Target, vacuolar protein-sorting-associated protein 25 from Kluyveromyces: MSKSPKVPQIYKFPPLYTPQTNKLIRKQQLQTWESIILQICSQLSKWCISKNGKIYDTNSGELIISLFENDEIQRSCSQEFQQEIWNYMLQNGTALQLKDSEDSTLMAIFWESLDSWSSTILEWCESTGKLNQVITIYEICESDENINCKFYGMPSSFCLLVLQRLVDRNRATLLKDQGKVVGVKIV

Starting binder: MKLTKEQQELVDATIAFVKENVKDKAFADNFEKVFSKKGIESLKTGPPEEANELLLKVFQLGL

Predicted starting complex, target first:
Amino acid sequence: MSKSPKVPQIYKFPPLYTPQTNKLIRKQQLQTWESIILQICSQLSKWCISKNGKIYDTNSGELIISLFENDEIQRSCSQEFQQEIWNYMLQNGTALQLKDSEDSTLMAIFWESLDSWSSTILEWCESTGKLNQVITIYEICESDENINCKFYGMPSSFCLLVLQRLVDRNRATLLKDQGKVVGVKIV
Amino acid sequence: MKLTKEQQELVDATIAFVKENVKDKAFADNFEKVFSKKGIESLKTGPPEEANELLLKVFQLGL
Repeated sequence: MSKSPKVPQIYKFPPLYTPQTNKLIRKQQLQTWESIILQICSQLSKWCISKNGKIYDTNSGELIISLFENDEIQRSCSQEFQQEIWNYMLQNGTALQLKDSEDSTLMAIFWESLDSWSSTILEWCESTGKLNQVITIYEICESDENINCKFYGMPSSFCLLVLQRLVDRNRATLLKDQGKVVGVKIV
Repeated sequence: MKLTKEQQELVDATIAFVKENVKDKAFADNFEKVFSKKGIESLKTGPPEEANELLLKVFQLGL
């Protein structure tokens, strides 16, 4: 088990867990939850987490944290409030619901924007001489030469969203085989 | 109005958080004064206007 993530002190504030009727407070409350989720996923390099907020260690399978339940202060968010937090992040573009299977609800977490990630990958291509050649998503995200890159370990589904931003800017072309993306050429 | 044991514990924990984490002593003392009398609604669905202003400020501190 690696170290538990650092949580901000506001995570221990009991009113955080109850949706407040005052609209200004409610917005601050949602912004705070967004910040907590982004911080924790960034610390753990967890690009995708379950919608229920339970985050497990990939290697050991042990629970690292249950975001919406705080046993120390005996507070938890209702399912309805959890959905409101997710809707807020979906609207802001800091999360995206991924279709994995009908039984799986995964949320991609963008602690940096898709535009920021796409620029990072483009800069990497420029600095390493990878422009104008076909490379695979595996080469970008999982090749050992990239172990120190910010995007190392990014899931392929997330990476495709990032690469689509380069396509939209006319800086990349996706290569498909039988409807599946098999490579990308970044220009 | 009489609070349940659980409600009183939540109010006390909310006050303790503010007194422990907010450096502005005058703010923390006022928070305690207000929330000792009216704080339970902030833990459920909506406090009186004075308590709302104090609660908003805690969230805005970025703790």

All structures and changes in binding described here were predicted, and none was measured.

### Mutant 1

The first swaps to the binder were p.Leu10Gln/p.Val58Met. Leu10, in helix 1, lay against target Arg75, and Val58, in helix 3, against target Phe13. The mutant ranked far worse than the starting design, which remained the running best. No reliable complex emerged, so contacts could not explain the drop.

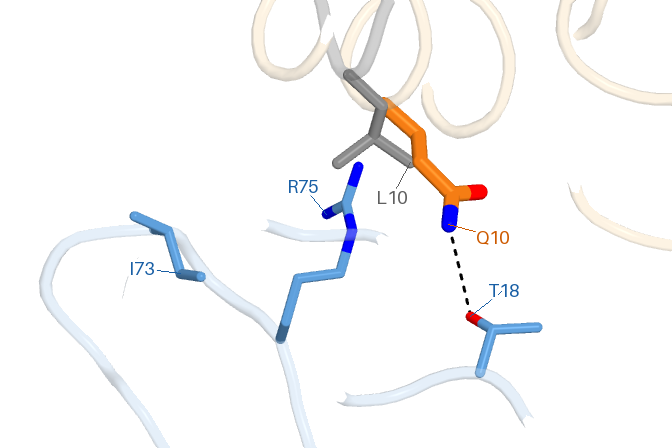
The p.Leu10Gln swap (old side chain gray, new orange) with target Thr18, Ile73 and Arg75 (blue). Each close-up shows one of several predicted models, with close polar atoms joined by dashes; the text follows the consensus of the predictions, so the two can differ.

### Mutant 2

In p.Phe17Leu/p.Phe31Tyr/p.Phe59Leu, three phenylalanines changed. Phe17, in helix 1, had touched target Gln9, Ile10, Lys12 and Phe13. Phe59, in helix 3, sat among target Ile10, Phe13, Leu16, Ile25, Gln28 and Gln29, while Phe31, in helix 2, had no steady target contact. This ranked far worse, with no dependable binding position. The smaller leucines may have underfilled a largely hydrophobic surface.

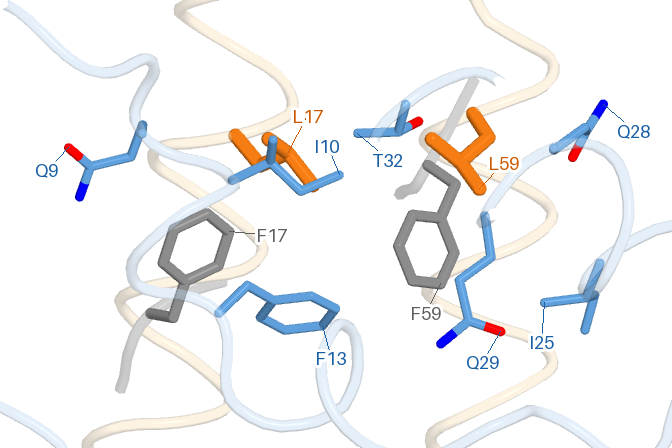
Swaps p.Phe17Leu/p.Phe59Leu with target Gln9, Ile10, Phe13 and Ile25.

### Mutant 3

Next, p.Phe59Leu/p.Gln60Glu replaced the helix 3 ring and its neighbor, which rested on target Gln28. The pair ranked worse. Glu60 kept that contact, and Leu59 held target Ile10, Phe13 and Gln28 but lost Leu16, Ile25 and Gln29. Leucine probably could not span the pocket as the ring had.

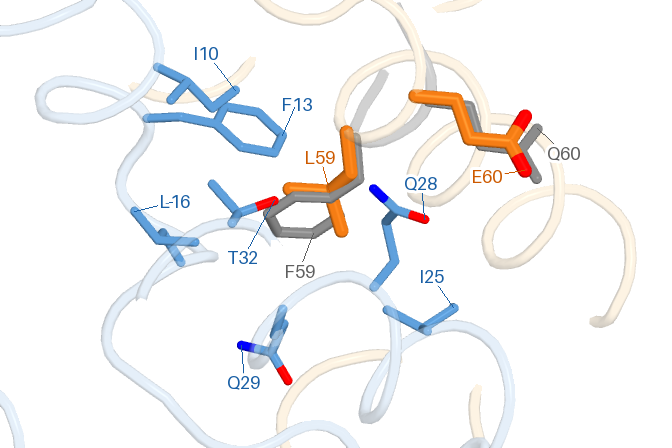
Swaps p.Phe59Leu/p.Gln60Glu with target Phe13, Leu16, Ile25 and Gln28.

### Mutant 4

With p.Phe59Thr/p.Leu63Tyr, the pocket residue changed alongside the binder's last residue, which grazed target Pro8, Gln9 and Ile10. The result ranked far worse and could not be placed reliably. Small, polar threonine seemed a poor match for the pocket, though its effect was not isolated.

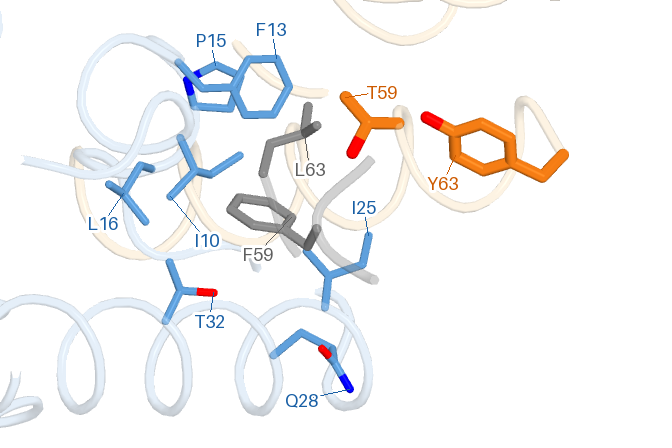
Swaps p.Phe59Thr/p.Leu63Tyr, overlaid on the earlier pose, with target Ile10, Phe13 and Ile25.

### Mutant 5

Both swaps in p.Thr14Glu/p.Phe17Tyr fell in helix 1, where Thr14 met target Phe13 and Pro15, and Phe17 met target Gln9, Ile10, Lys12 and Phe13. They ranked far worse, leaving the binding mode uncertain. Burying a charge against nonpolar rings could have been costly, as could burying tyrosine's hydroxyl.

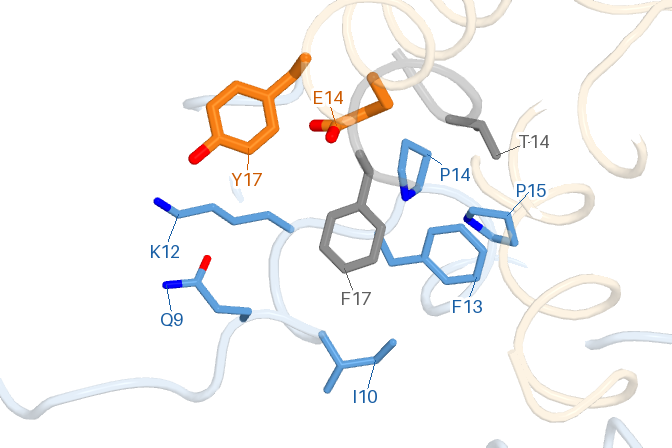
Swaps p.Thr14Glu/p.Phe17Tyr, overlaid on the earlier pose, with target Gln9, Phe13 and Pro15.

### Mutant 6

The pair p.Phe17Leu/p.Val58Ala altered two residues that approached target Phe13 from different helices. It ranked far worse and gave no convincing complex. Shrinking both side chains plausibly left that ring poorly covered.

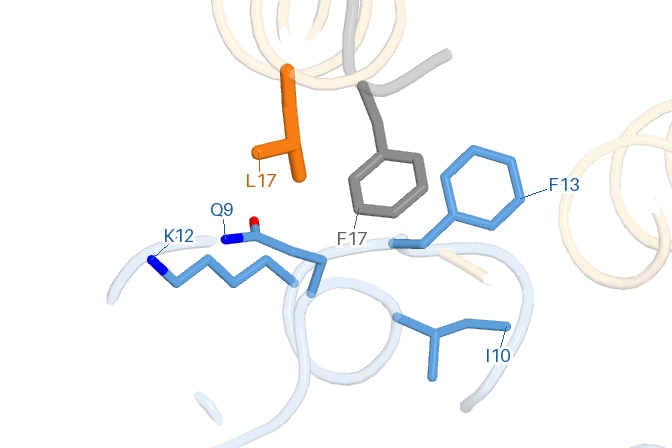
The p.Phe17Leu swap with target Gln9, Ile10, Lys12 and Phe13.

### Mutant 7

Before p.Ala13Ile/p.Phe31Leu/p.Ser42Asp, Ala13 in helix 1 just brushed target Pro14, and the two helix 2 residues had no steady target contact. The mutant ranked worse, although Ile13 settled against target Pro14 and Ile73. The contacts did not explain the loss.

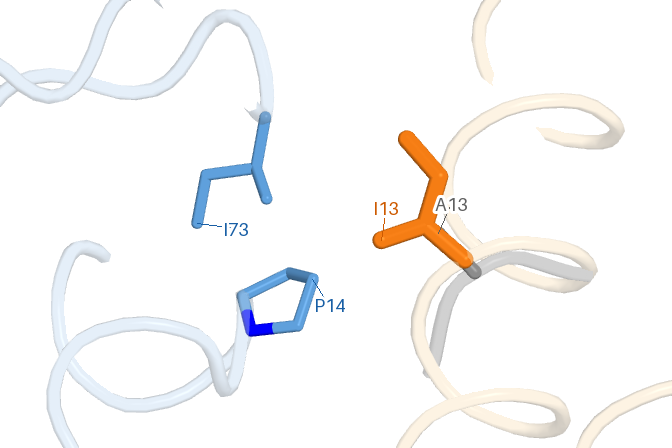
The p.Ala13Ile swap with target Pro14 and Ile73.

### Mutant 8

In p.Leu10Glu/p.Thr14Ile, the outgoing leucine had touched target Arg75, and the threonine target Phe13 and Pro15. This ranked better and became the running best, carrying both swaps forward. Ile14 kept threonine's partners, while Glu10 only skimmed target Arg75. Isoleucine likely suited the nonpolar rings, and glutamate may have complemented the arginine's charge, but neither was tested alone.

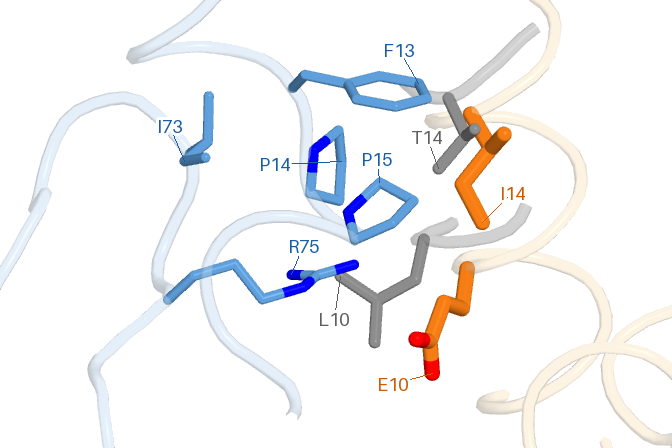
Swaps p.Leu10Glu/p.Thr14Ile with target Phe13, Pro15 and Arg75.

### Mutant 9

The set p.Phe17Trp/p.Phe59Trp/p.Gln60Glu changed both rings beside target Phe13, plus the glutamine on target Gln28. It ranked far worse than the new running best. Trp17 added a hydrogen bond to the backbone of target Gln9, and Trp59 still occupied the pocket. However, Glu60 scarcely reached target Gln28, and binder Leu55 lost target Pro15. The bulkier ring at 59 may have nudged helix 3 out of place.

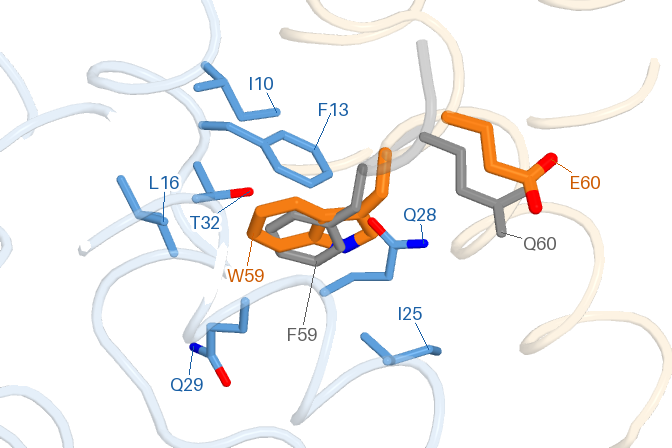
Swaps p.Phe59Trp/p.Gln60Glu with target Phe13, Ile25 and Gln28.

### Mutant 10

For p.Leu43Tyr/p.Leu55Ala, the old residues were Leu43 in helix 2, with no steady target contact, and Leu55 in helix 3, which covered target Phe13, Pro15 and Ile25. The ranking was far worse. Tyr43 reached target Pro15 and Gln20, but Ala55 kept only a glancing contact with target Ile25. Tyrosine apparently could not make up for the hydrophobic packing lost at 55.

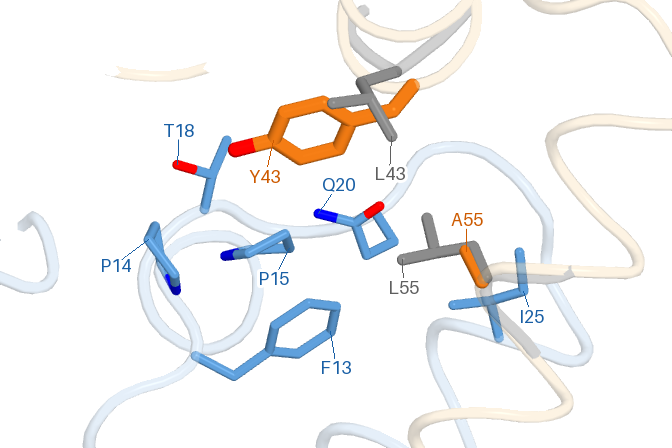
Swaps p.Leu43Tyr/p.Leu55Ala with target Phe13, Pro15, Gln20 and Ile25.

### Mutant 11

Helix 3 carried both swaps in p.Leu56Lys/p.Phe59Trp. Leu56 had lain along target Leu24, Ile25 and Gln28, beside the pocket holding binder Phe59. The mutant ranked far worse, with no trustworthy placement. A charge on that greasy patch, an oversized ring, or both could have been responsible.

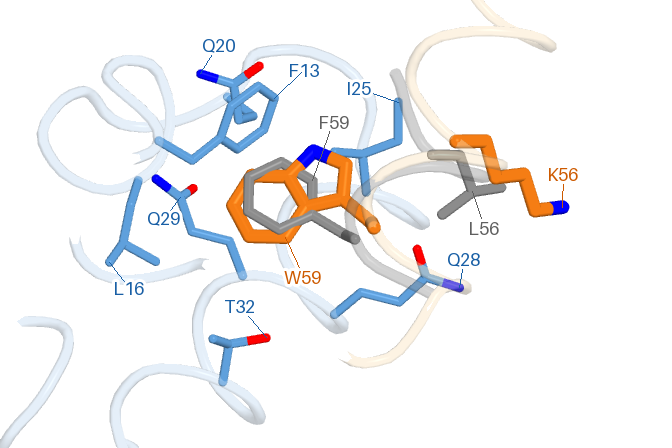
Swaps p.Leu56Lys/p.Phe59Trp with target Phe13, Ile25 and Gln28.

### Mutant 12

Then came p.Ala13Lys/p.Leu43Phe/p.Phe59Tyr. Ala13 had grazed target Pro14 and Arg75, Leu43 lacked a steady target partner, and Phe59 filled the pocket. Together they ranked worse. Lys13 made only faint contacts and Phe43 no steady ones. Tyr59 gained target Gln28 but lost Pro15 and Leu16, while binder Leu55 and Gln60 let go of target Pro15 and Gln28, respectively. The hydroxyl perhaps kept the ring from seating fully.

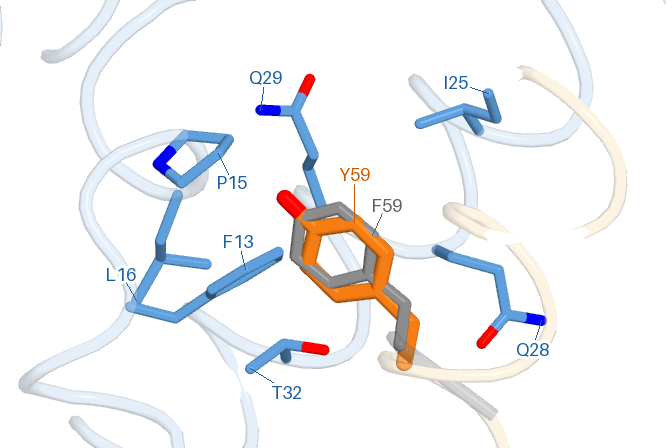
The p.Phe59Tyr swap with target Phe13, Pro15, Leu16 and Gln28.

### Mutant 13

In p.Val18Thr/p.Leu55Gln, the helix 1 valine had lightly touched target Phe13, and the leucine had covered target Phe13, Pro15 and Ile25. This one ranked far worse. Thr18 stayed marginal, while Gln55 hydrogen-bonded to target Gln20 but lost Pro15. The new bond probably did not repay putting an amide on a nonpolar patch.

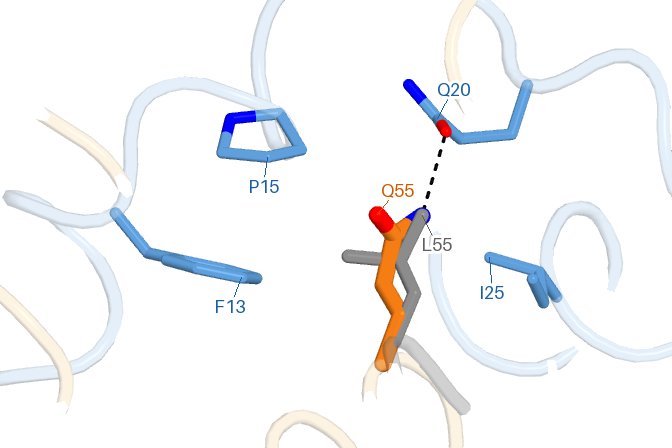
The p.Leu55Gln swap with target Phe13, Pro15, Gln20 and Ile25.

### Mutant 14

The swaps p.Phe17Leu/p.Phe59Tyr replaced the two rings that shared target Ile10 and Phe13. They ranked far worse, and the modelled complex was unreliable. Less bulk at 17 may have compounded an awkward hydroxyl at 59.

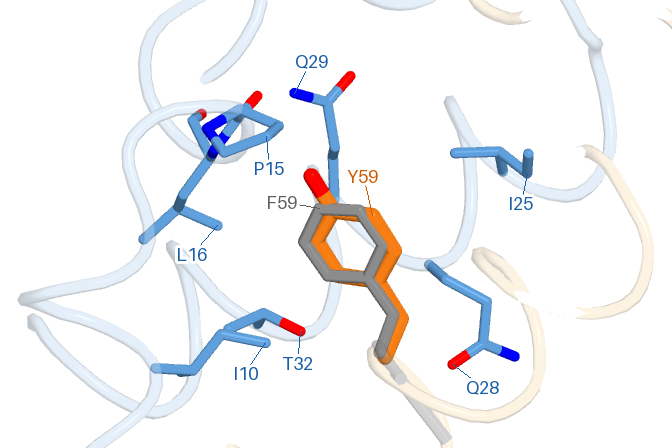
The p.Phe59Tyr swap with target Ile10, Leu16 and Ile25.

### Mutant 15

All three sites in p.Val18Ile/p.Val58Ile/p.Phe59Leu bordered target Phe13, with Val18 only just reaching it. The combination ranked far worse and had no well-defined binding position. Every replacement was hydrophobic, which suggested that shape mattered here too.

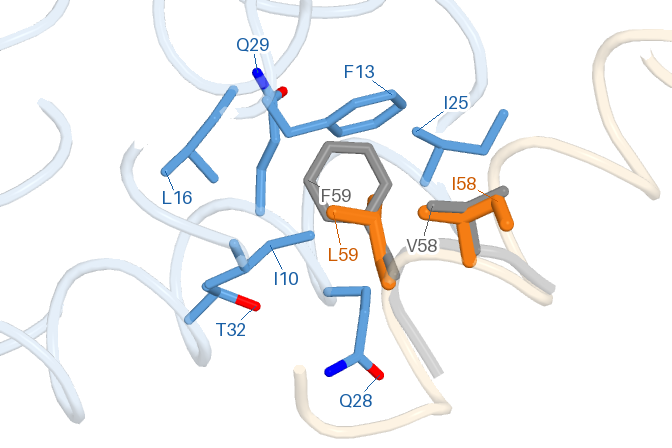
Swaps p.Val58Ile/p.Phe59Leu with target Ile10, Phe13 and Ile25.

### Mutant 16

In p.Phe17Trp/p.Ile40Trp/p.Pro48Asn, Phe17 had touched target Gln9, Ile10, Lys12 and Phe13, while Ile40 in helix 2 and Pro48 in a loop had no steady target contact. The mutant ranked better, and all three swaps entered the running best. Trp17 kept the old partners and hydrogen-bonded to the backbone of target Gln9. Trp40 and Asn48 stayed off the interface, but binder Asn21, Leu43 and Leu55 gained contacts with target Gln9, Pro15 and Gln20, respectively. Tryptophan plausibly helped by combining a broad ring with an NH donor, though the other swaps could have contributed through the fold.

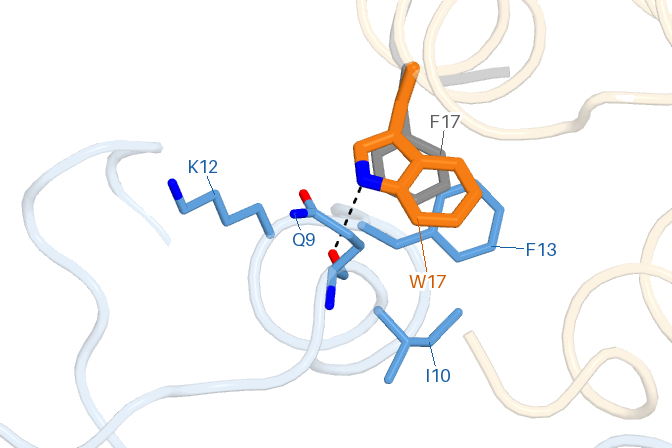
The p.Phe17Trp swap with target Gln9, Ile10, Lys12 and Phe13.

### Mutant 17

The pair p.Leu55Arg/p.Phe59Met replaced the leucine on target Phe13, Pro15, Gln20 and Ile25 and the ring in the adjoining pocket. It ranked far worse, and no credible complex was found. Charged arginine and flexible methionine likely made poor substitutes for snug nonpolar packing.

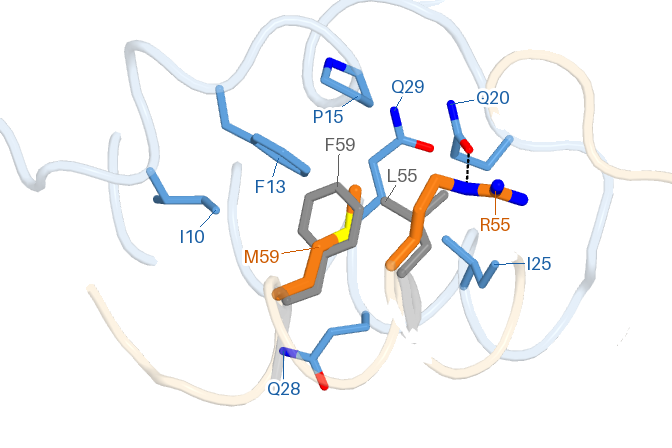
Swaps p.Leu55Arg/p.Phe59Met with target Phe13, Pro15, Gln20 and Ile25.

### What the predictions favored

Mutant 16 was the overall best. It carried p.Leu10Glu/p.Thr14Ile/p.Phe17Trp/p.Ile40Trp/p.Pro48Asn and ranked far better than the start, with a confidently predicted interface.

Final binder: MKLTKEQQEEVDAIIAWVKENVKDKAFADNFEKVFSKKGWESLKTGPNEEANELLLKVFQLGL

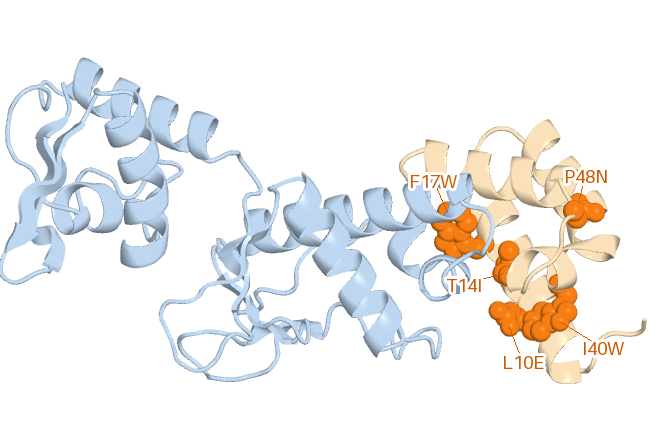
The final complex, with the target pale blue, the binder pale orange and the changed side chains as orange spheres.

The predictions favored hydrophobic cover over target Phe13, Pro15 and Ile25, mainly from binder helices 1 and 3. On helix 3, that meant Phe59 in the pocket, supported by Leu55, Leu56 and Val58. Every mutant that replaced Phe59 ranked worse or far worse, although each also carried other swaps.

On helix 1, the favored combination was a nonpolar Ile14, a large aromatic Trp17 able to hydrogen-bond to the target backbone, and an acidic Glu10, which formed a salt bridge with target Arg75 in the final model.

The changes to avoid, as far as combined swaps could show, were shrinking binder position 17, resizing or adding polarity at 59, putting small or polar residues at 55, and introducing charge at 14, 55 or 56.